Biochemist: How does a small helical binder hold a surface that mixes exposed hydrophobic side chains with clusters of charge? Our target is a Fur family transcriptional regulator from Streptomycetaceae, and the binder has 82 residues.

Target: MTTPPDDADLLGRRTAQRVTVLKALTEAHGFVSARTLHASLRASGSHIGLSTVYRTLGALAAADRADVVRTRVGERLFRHRPAAEHRHYLLCRTCGLGMPIDAEDVEFWAERITAASGFSEVEHTVELTGVCPDCRAG

Starting binder: NREEEIAEVLRFMRRARRRYALFMRFQRAQIADVRRRAHRYGAETARRRVRRLRREMREAARNHRRLMRRFRNHLRELQAAA

This is the structural model for those sequences.
């Protein structure tokens, strides 16, 4: 019945600052902390405050439109999740680089296991973590 | 100070270039893998999966160009004010 809301609509009234934060998040290549995103915005000439960055990321996470992971020290890292069906990533646990995986083979495998098992209501989560070439080369 | 701001912009630009290069290399590897395994699911399915991966690459390229343009513009502003 309801159509999926646009990401801009999820931010409530559209503001230039919140839209700018969303664009920065979508342009990041991987997962970023609120502090790193704020620093990147500053480095691109934006004067948006850190509190606006936190609130925008929080709203996206609450609406399930941002993926959230934690570093080993507990810092939250965010990546924009569009309405696309890609939910699986290869993640560098050192720097947060996250690359989407073509997961159709995983879905096919899960379907075969489900059919063979006789289980119902089967769900799965798959993420791959490792160390990216840049982090491994250091 | 201005010199530190310039250095920060340059640092973010280098990081963005490296992450973009890794992303594109990985996407190309996924395309090659899909093509290598096309016999498992048929030519039409393989073409569809490649089209989706290529679409993601085009979107990443557009996003990268926009990000780099913003960094370059800000760098020019910092340098012109010096």
């Amino acid at each position: 019945m309801t159509t999926p809301p646009d990401d801009a609509d999820l931010l409530g009234r559209r503001t230039a600052q919140r839209v700018t934060v969303l664009k920065a998040l979508t342009e990041a290549h991987g997962f970023v902390s609120a502090r790193t995103l704020h620093a990147s915005l500053r480095a691109s000439g934006s004067h948006i405050g850190l509190s606006t960055v936190y609130r925008t990321l929080g709203a996206l996470a609450a609406a399930d439109r941002a993926d959230v992971v934690r570093t080993r020290v507990g810092e939250r890292l965010f990546r924009h999740r569009p309405a696309a069906e890609h939910r699986h990533y290869l993640l560098c646990r050192t720097c947060g680089l996250g690359m989407p995986i073509d997961a159709e083979d995983v879905e096919f495998w899960a379907e075969r296991i489900t059919a063979a098992s006789g289980f119902s209501e089967v769900e799965h989560t798959v993420e791959l973590t490792g160390v990216c070439p840049d982090c491994r080369a250091g | 100070n201005r010199e530190e701001e310039i250095a920060e912009v340059l640092r973010f630009m280098r990081r963005a270039r490296r992450r973009y290069a890794l992303f594109m290399r990985f996407q190309r590897a996924q395309i090659a893998d899909v093509r290598r395994r096309a016999h498992r699911y048929g030519a039409e399915t393989a073409r569809r999966r490649v089209r989706r991966l290529r679409r993601e690459m085009r979107e990443a390229a557009r996003n990268h160009r926009r990000l780099m343009r913003r960094f370059r513009n800000h760098l020019r502003e910092l340098q012109a004010a010096a």

Structural biologist: The starting design lays hydrophobic side chains against it and pairs arginines with its acids. All the structures and binding effects here are computed estimates, untested by experiment.

Biochemist: In the opening round, how does predicted binding shift, if at all, with E56D?

Structural biologist: It shifts upward, making this the baseline. Glu56, on the binder's second helix, only grazes target Pro100. The shorter Asp56 forms a salt bridge with target Arg87, which may outweigh the lost pairing of binder Arg52 with target Asp102.

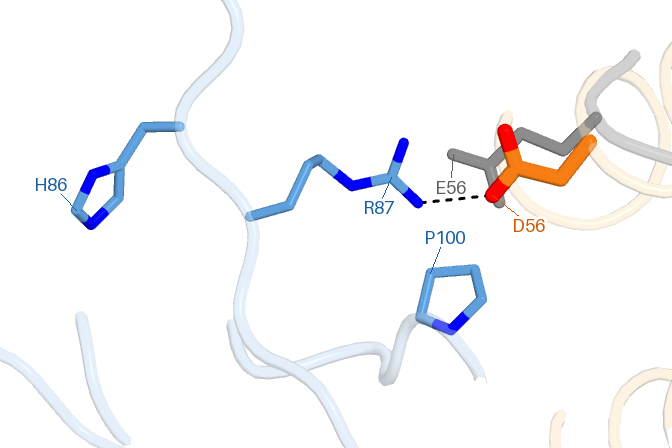
E56D near target His86, Arg87 and Pro100, with the old side chain gray, the new one orange and target residues blue. In every panel, a dashed line is a polar contact in that particular model; the text counts only contacts that most of the models share.

Biochemist: Would Y20S, R52W and L53N together make binding worse or better?

Structural biologist: Worse, by prediction, so the baseline stays. Tyr20, on the first helix, rests against target His29, Leu53 skims target Asp102, and Arg52 has no stable partner. The variant cannot be placed reliably, so its contacts cannot tell us which mutation is responsible.

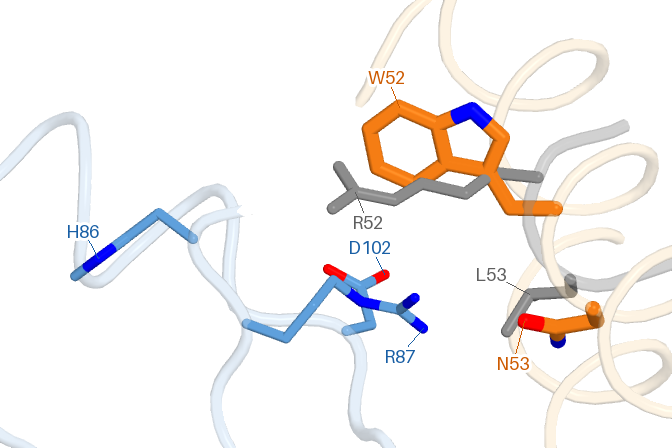
R52W and L53N near target His86, Arg87 and Asp102.

Biochemist: Is the variant with V9P and F23V predicted to bind more strongly?

Structural biologist: Yes, and both carry forward. Pro9 has less contact with target Ala43 than valine has, while position 23 moves from target Pro100 to the hydrophobic Met99. Binder Asp56 settles against Pro100 and Glu59 pairs with target Arg87, though Arg49 loses its bridge to target Glu104. The helices may be seating differently, but neither mutation can take the credit.

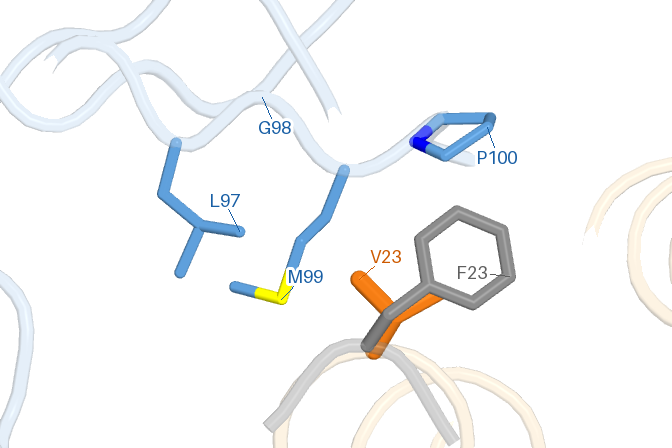
F23V near target Leu97, Gly98, Met99 and Pro100.

Biochemist: What shift comes with E8R, R19H, Y20H and R66S?

Structural biologist: An upward one in the model, giving a new baseline. Positions 8 and 20 keep their contacts with target Ala43 and His29. His19 trades arginine's hydrogen bond to the His29 backbone for one to target Asp134. Ser66 still lies against target Glu27 and adds hydrogen bonds to it and to Lys23. Shorter polar side chains may fit these spots well, though the mutations are not separated.

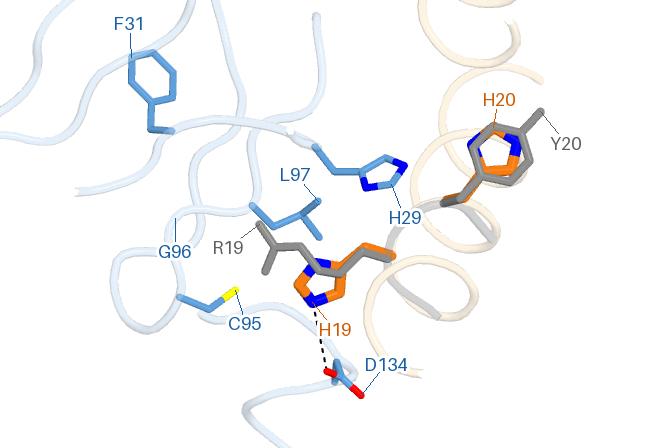
R19H and Y20H near target His29, Phe31, Leu97 and Asp134.

Biochemist: Would E5D be worse or better?

Structural biologist: Neither, computationally, and it is not kept. Both acids, near the binder's N-terminus, lack a lasting target contact.

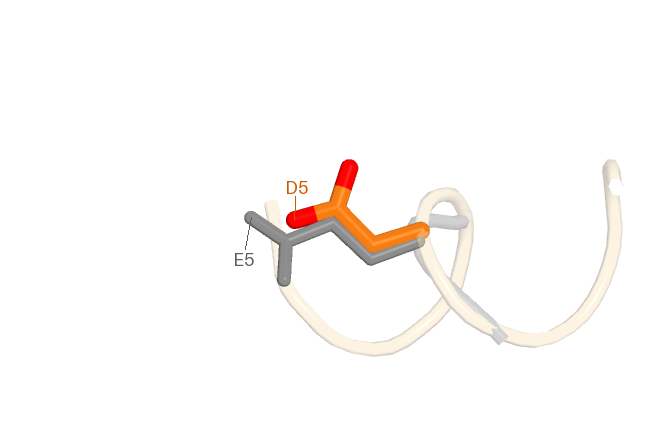
E5D, with no target residue close enough to draw.

Biochemist: Do P9G, R36A and Q79R strengthen predicted binding?

Structural biologist: No, it appears comparable, so the baseline holds. Glycine, like proline, only brushes target Ala43, and positions 36 and 79 have no steady partner either way.

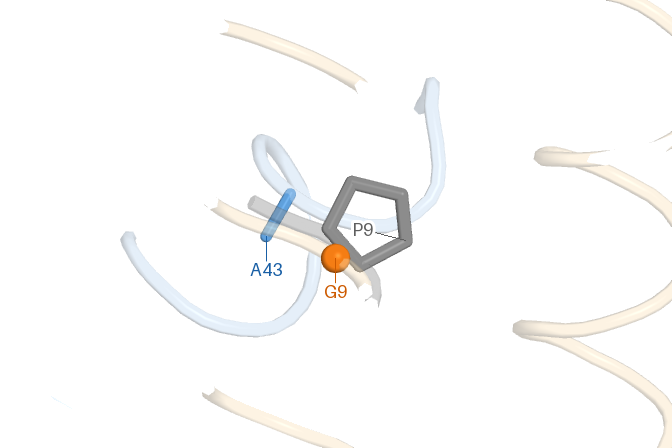
P9G near target Ala43.

Biochemist: Does binding shift with N1S, R8L and F71Y?

Structural biologist: No shift is predicted, and none is retained. Position 1 stays free, while Leu8 touches target Arg42 as well as Ala43. Tyr71 keeps phenylalanine's packing on target Ala43 and Ser44, and its hydroxyl bonds to Ser40. Lost second-helix contacts with target Thr26 and Glu27 may offset those additions.

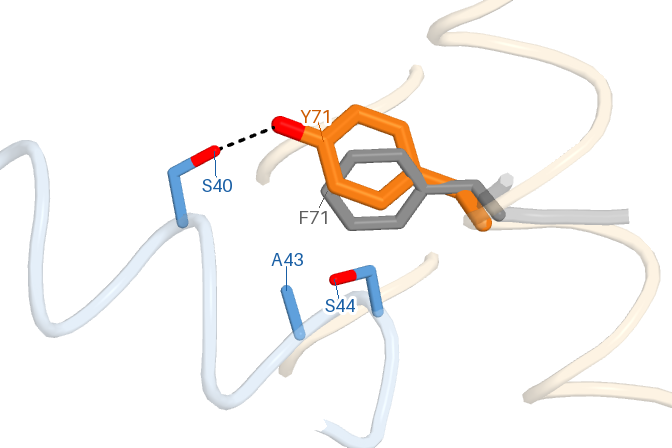
F71Y near target Ser40, Ala43 and Ser44.

Biochemist: And F71Y with T45S, worse or better?

Structural biologist: Neither, in the model, so the baseline stands. Tyr71 again bonds to target Ser40, and Ser45 just reaches target Glu104, where threonine has no steady contact. Binder Arg49 regains its Glu104 bridge, but His74 loses a hydrogen bond to the target Ser44 backbone. The added hydroxyl brings no evident benefit in either combination.

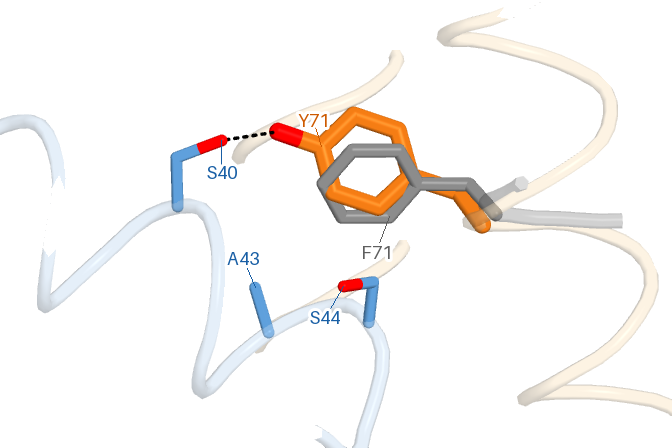
F71Y beside target Ser40, Ala43 and Ser44.

Biochemist: Is R55H predicted to bind more strongly?

Structural biologist: No, it appears comparable and is set aside. Arg55 pairs with target Glu85 but sits near the like charge of Arg87. Histidine engages neither, and binder Arg52 inherits both the attraction and the repulsion, which may explain the tie. Binder Glu59 also loses its Arg87 bridge.

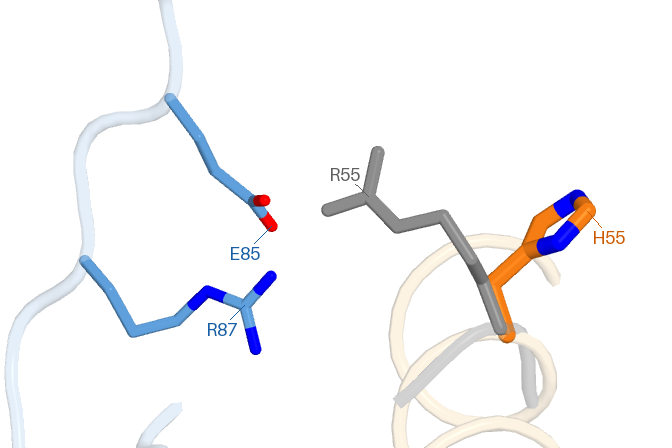
R55H near target Glu85 and Arg87.

Biochemist: How does binding shift with F12Y, R18Y and R49A?

Structural biologist: Sharply downward, by prediction, and they are discarded. Tyr12 preserves the packing on target Ala39, Ser40 and Ala43. Tyr18 touches target Asp134 but cannot replace arginine's salt bridge, and Ala49 forfeits bridges to target Asp102 and Asp105. Binder Arg48 also loses target Glu104, while Leu22 and Phe26 lose target Leu97 and Leu90. Removing positive charge opposite these acids is a plausible cause, though no mutation is isolated.

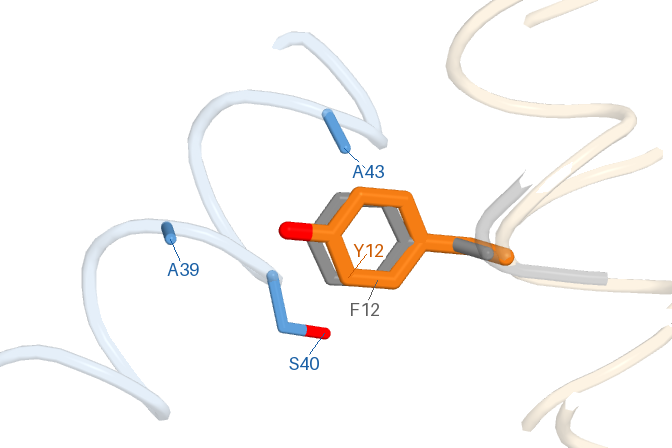
F12Y near target Ala39, Ser40 and Ala43.

Biochemist: Would E59D make things worse or better?

Structural biologist: Neither is predicted, so Glu59 stays. The shorter aspartate gives up the bridge to target Arg87, suggesting that this pair contributes little here.

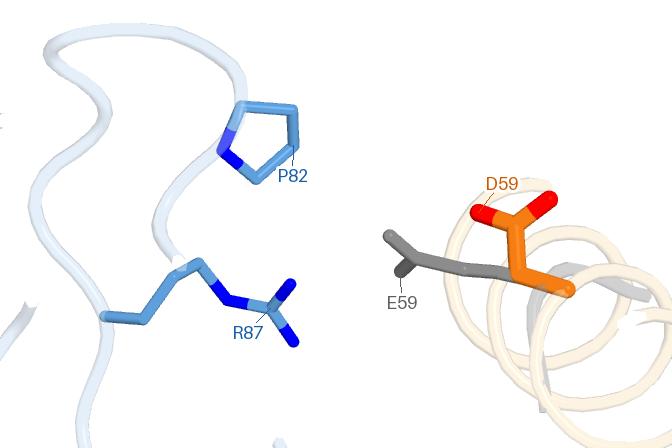
E59D near target Pro82 and Arg87.

Biochemist: Do E5D and R8L together give stronger predicted binding?

Structural biologist: No, it looks comparable, and the baseline remains. Position 5 still has no partner, and leucine leans on target Ala43 as arginine does. That contact seems to need only a hydrocarbon surface, which both supply.

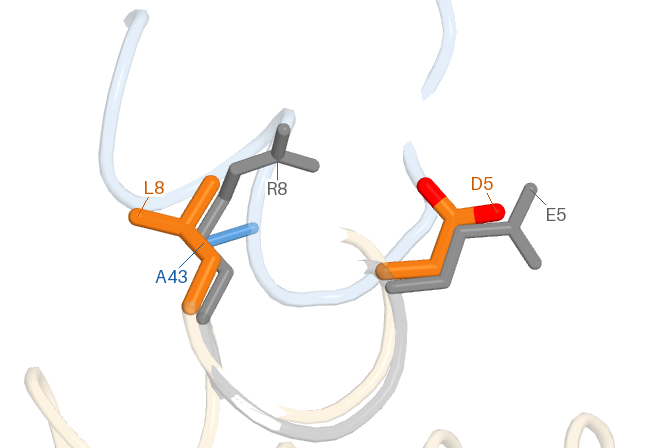
R8L and E5D, with target Ala43.

Biochemist: Does Q30H shift anything?

Structural biologist: Predicted binding stays level, so we keep Gln30. Its amide hydrogen-bonds to the backbone at target Pro100 and Asp102, whereas histidine only packs against Ile101 and Asp102. Binder Arg37 loses its bridge to target Asp105, but Arg49 gains one to Glu104, perhaps compensating.

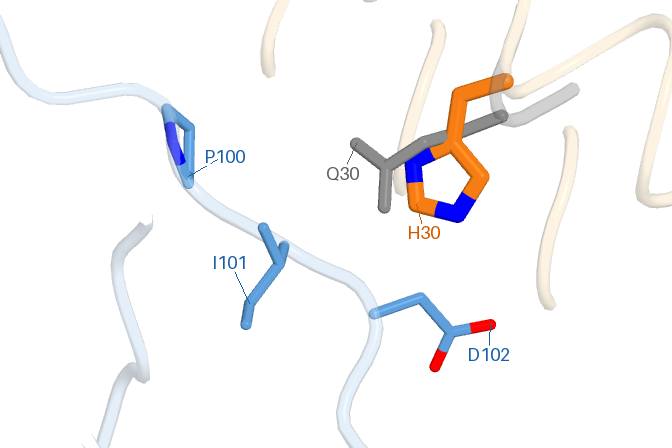
Q30H near target Pro100, Ile101 and Asp102.

Biochemist: Would R49Y, R55Q and F71E be worse or better?

Structural biologist: Far worse, computationally, and the baseline is unchanged. They remove the arginines paired with target Asp102, Asp105 and Glu85, and put a charge where a ring covers target Ala43 and Ser44. No trustworthy binding pose emerges. Since R55H is tolerated, I suspect positions 49 and 71 more, but that is inference.

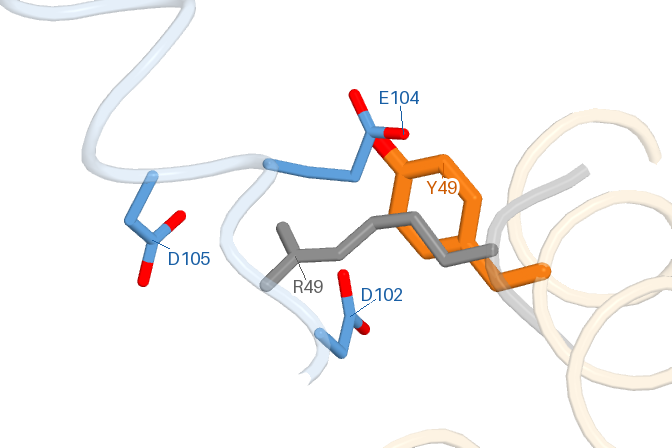
R49Y near target Asp102, Glu104 and Asp105.

Biochemist: Is the reversal V23F predicted to bind more strongly?

Structural biologist: No, it appears comparable, so valine stays. The ring reaches target His29 and Pro100 as well as Met99, but binder His19 and His64 lose contacts with His29 while His20 gains a hydrogen bond to it. Either hydrophobic size seems acceptable, so shrinking this residue may not explain the earlier gain.

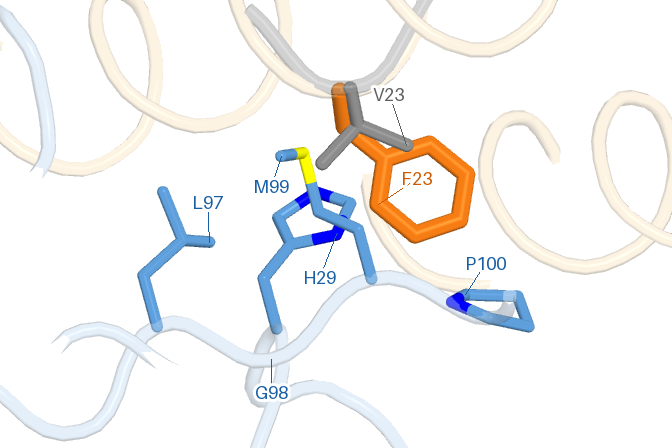
V23F near target His29, Leu97, Met99 and Pro100.

Biochemist: How does binding shift with H20I, L22T and T45S?

Structural biologist: Upward, by prediction, and all are kept. Ile20 replaces a polar ring with hydrocarbon against target His29. Thr22 holds target Leu97 but lets go of Pro133, and Ser45 grazes target Glu104. Binder Arg70 gains a hydrogen bond to the target Ser40 backbone, and Arg49 bridges Glu104 again. Both T45S and that bridge also occur without a gain, which hints at positions 20 and 22 without settling it.

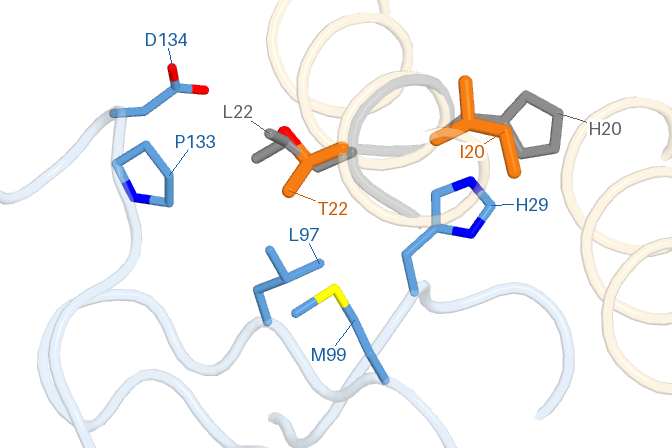
L22T and H20I near target His29, Leu97, Met99, Pro133 and Asp134.

Biochemist: Which design comes out best overall?

Structural biologist: That last one, which is predicted to bind far better than the start, with a confidently modelled interface.

Final binder: NREEEIARPLRFMRRARRHIATVMRFQRAQIADVRRRAHRYGAESARRRVRRLRRDMREAARNHRSLMRRFRNHLRELQAAA

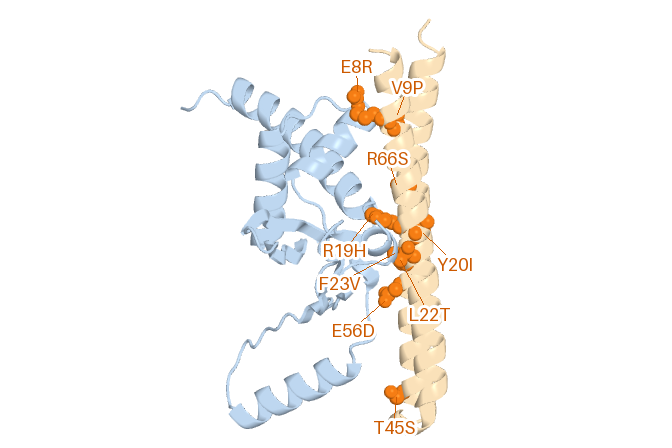
The final complex, with the target pale blue, the binder pale orange and side chains that differ from the start as orange spheres.

Biochemist: So what does this target want from a binder?

Structural biologist: The predictions favor hydrophobic cover along the first helix: Phe12 on target Ala39, Ser40 and Ala43, Ile20 on His29, and Val23 and Phe26 on the patch formed by Leu90, Met99 and Ile101. Compact His19 and Thr22 suffice against target Leu97.

On the second helix, they favor positive charge from Arg48, Arg49 and Arg52 facing target Asp102, Glu104 and Asp105, and a short acid at 56 beside target Pro100. Ser66 and Arg70 provide polar partners for target Glu27, and position 71 suits an aromatic ring over target Ala43 and Ser44.

They argue against combinations that strip Arg49 or put an acid at 71, although neither change appears alone. Extra contacts or swaps at the fringe often leave predicted binding where it is.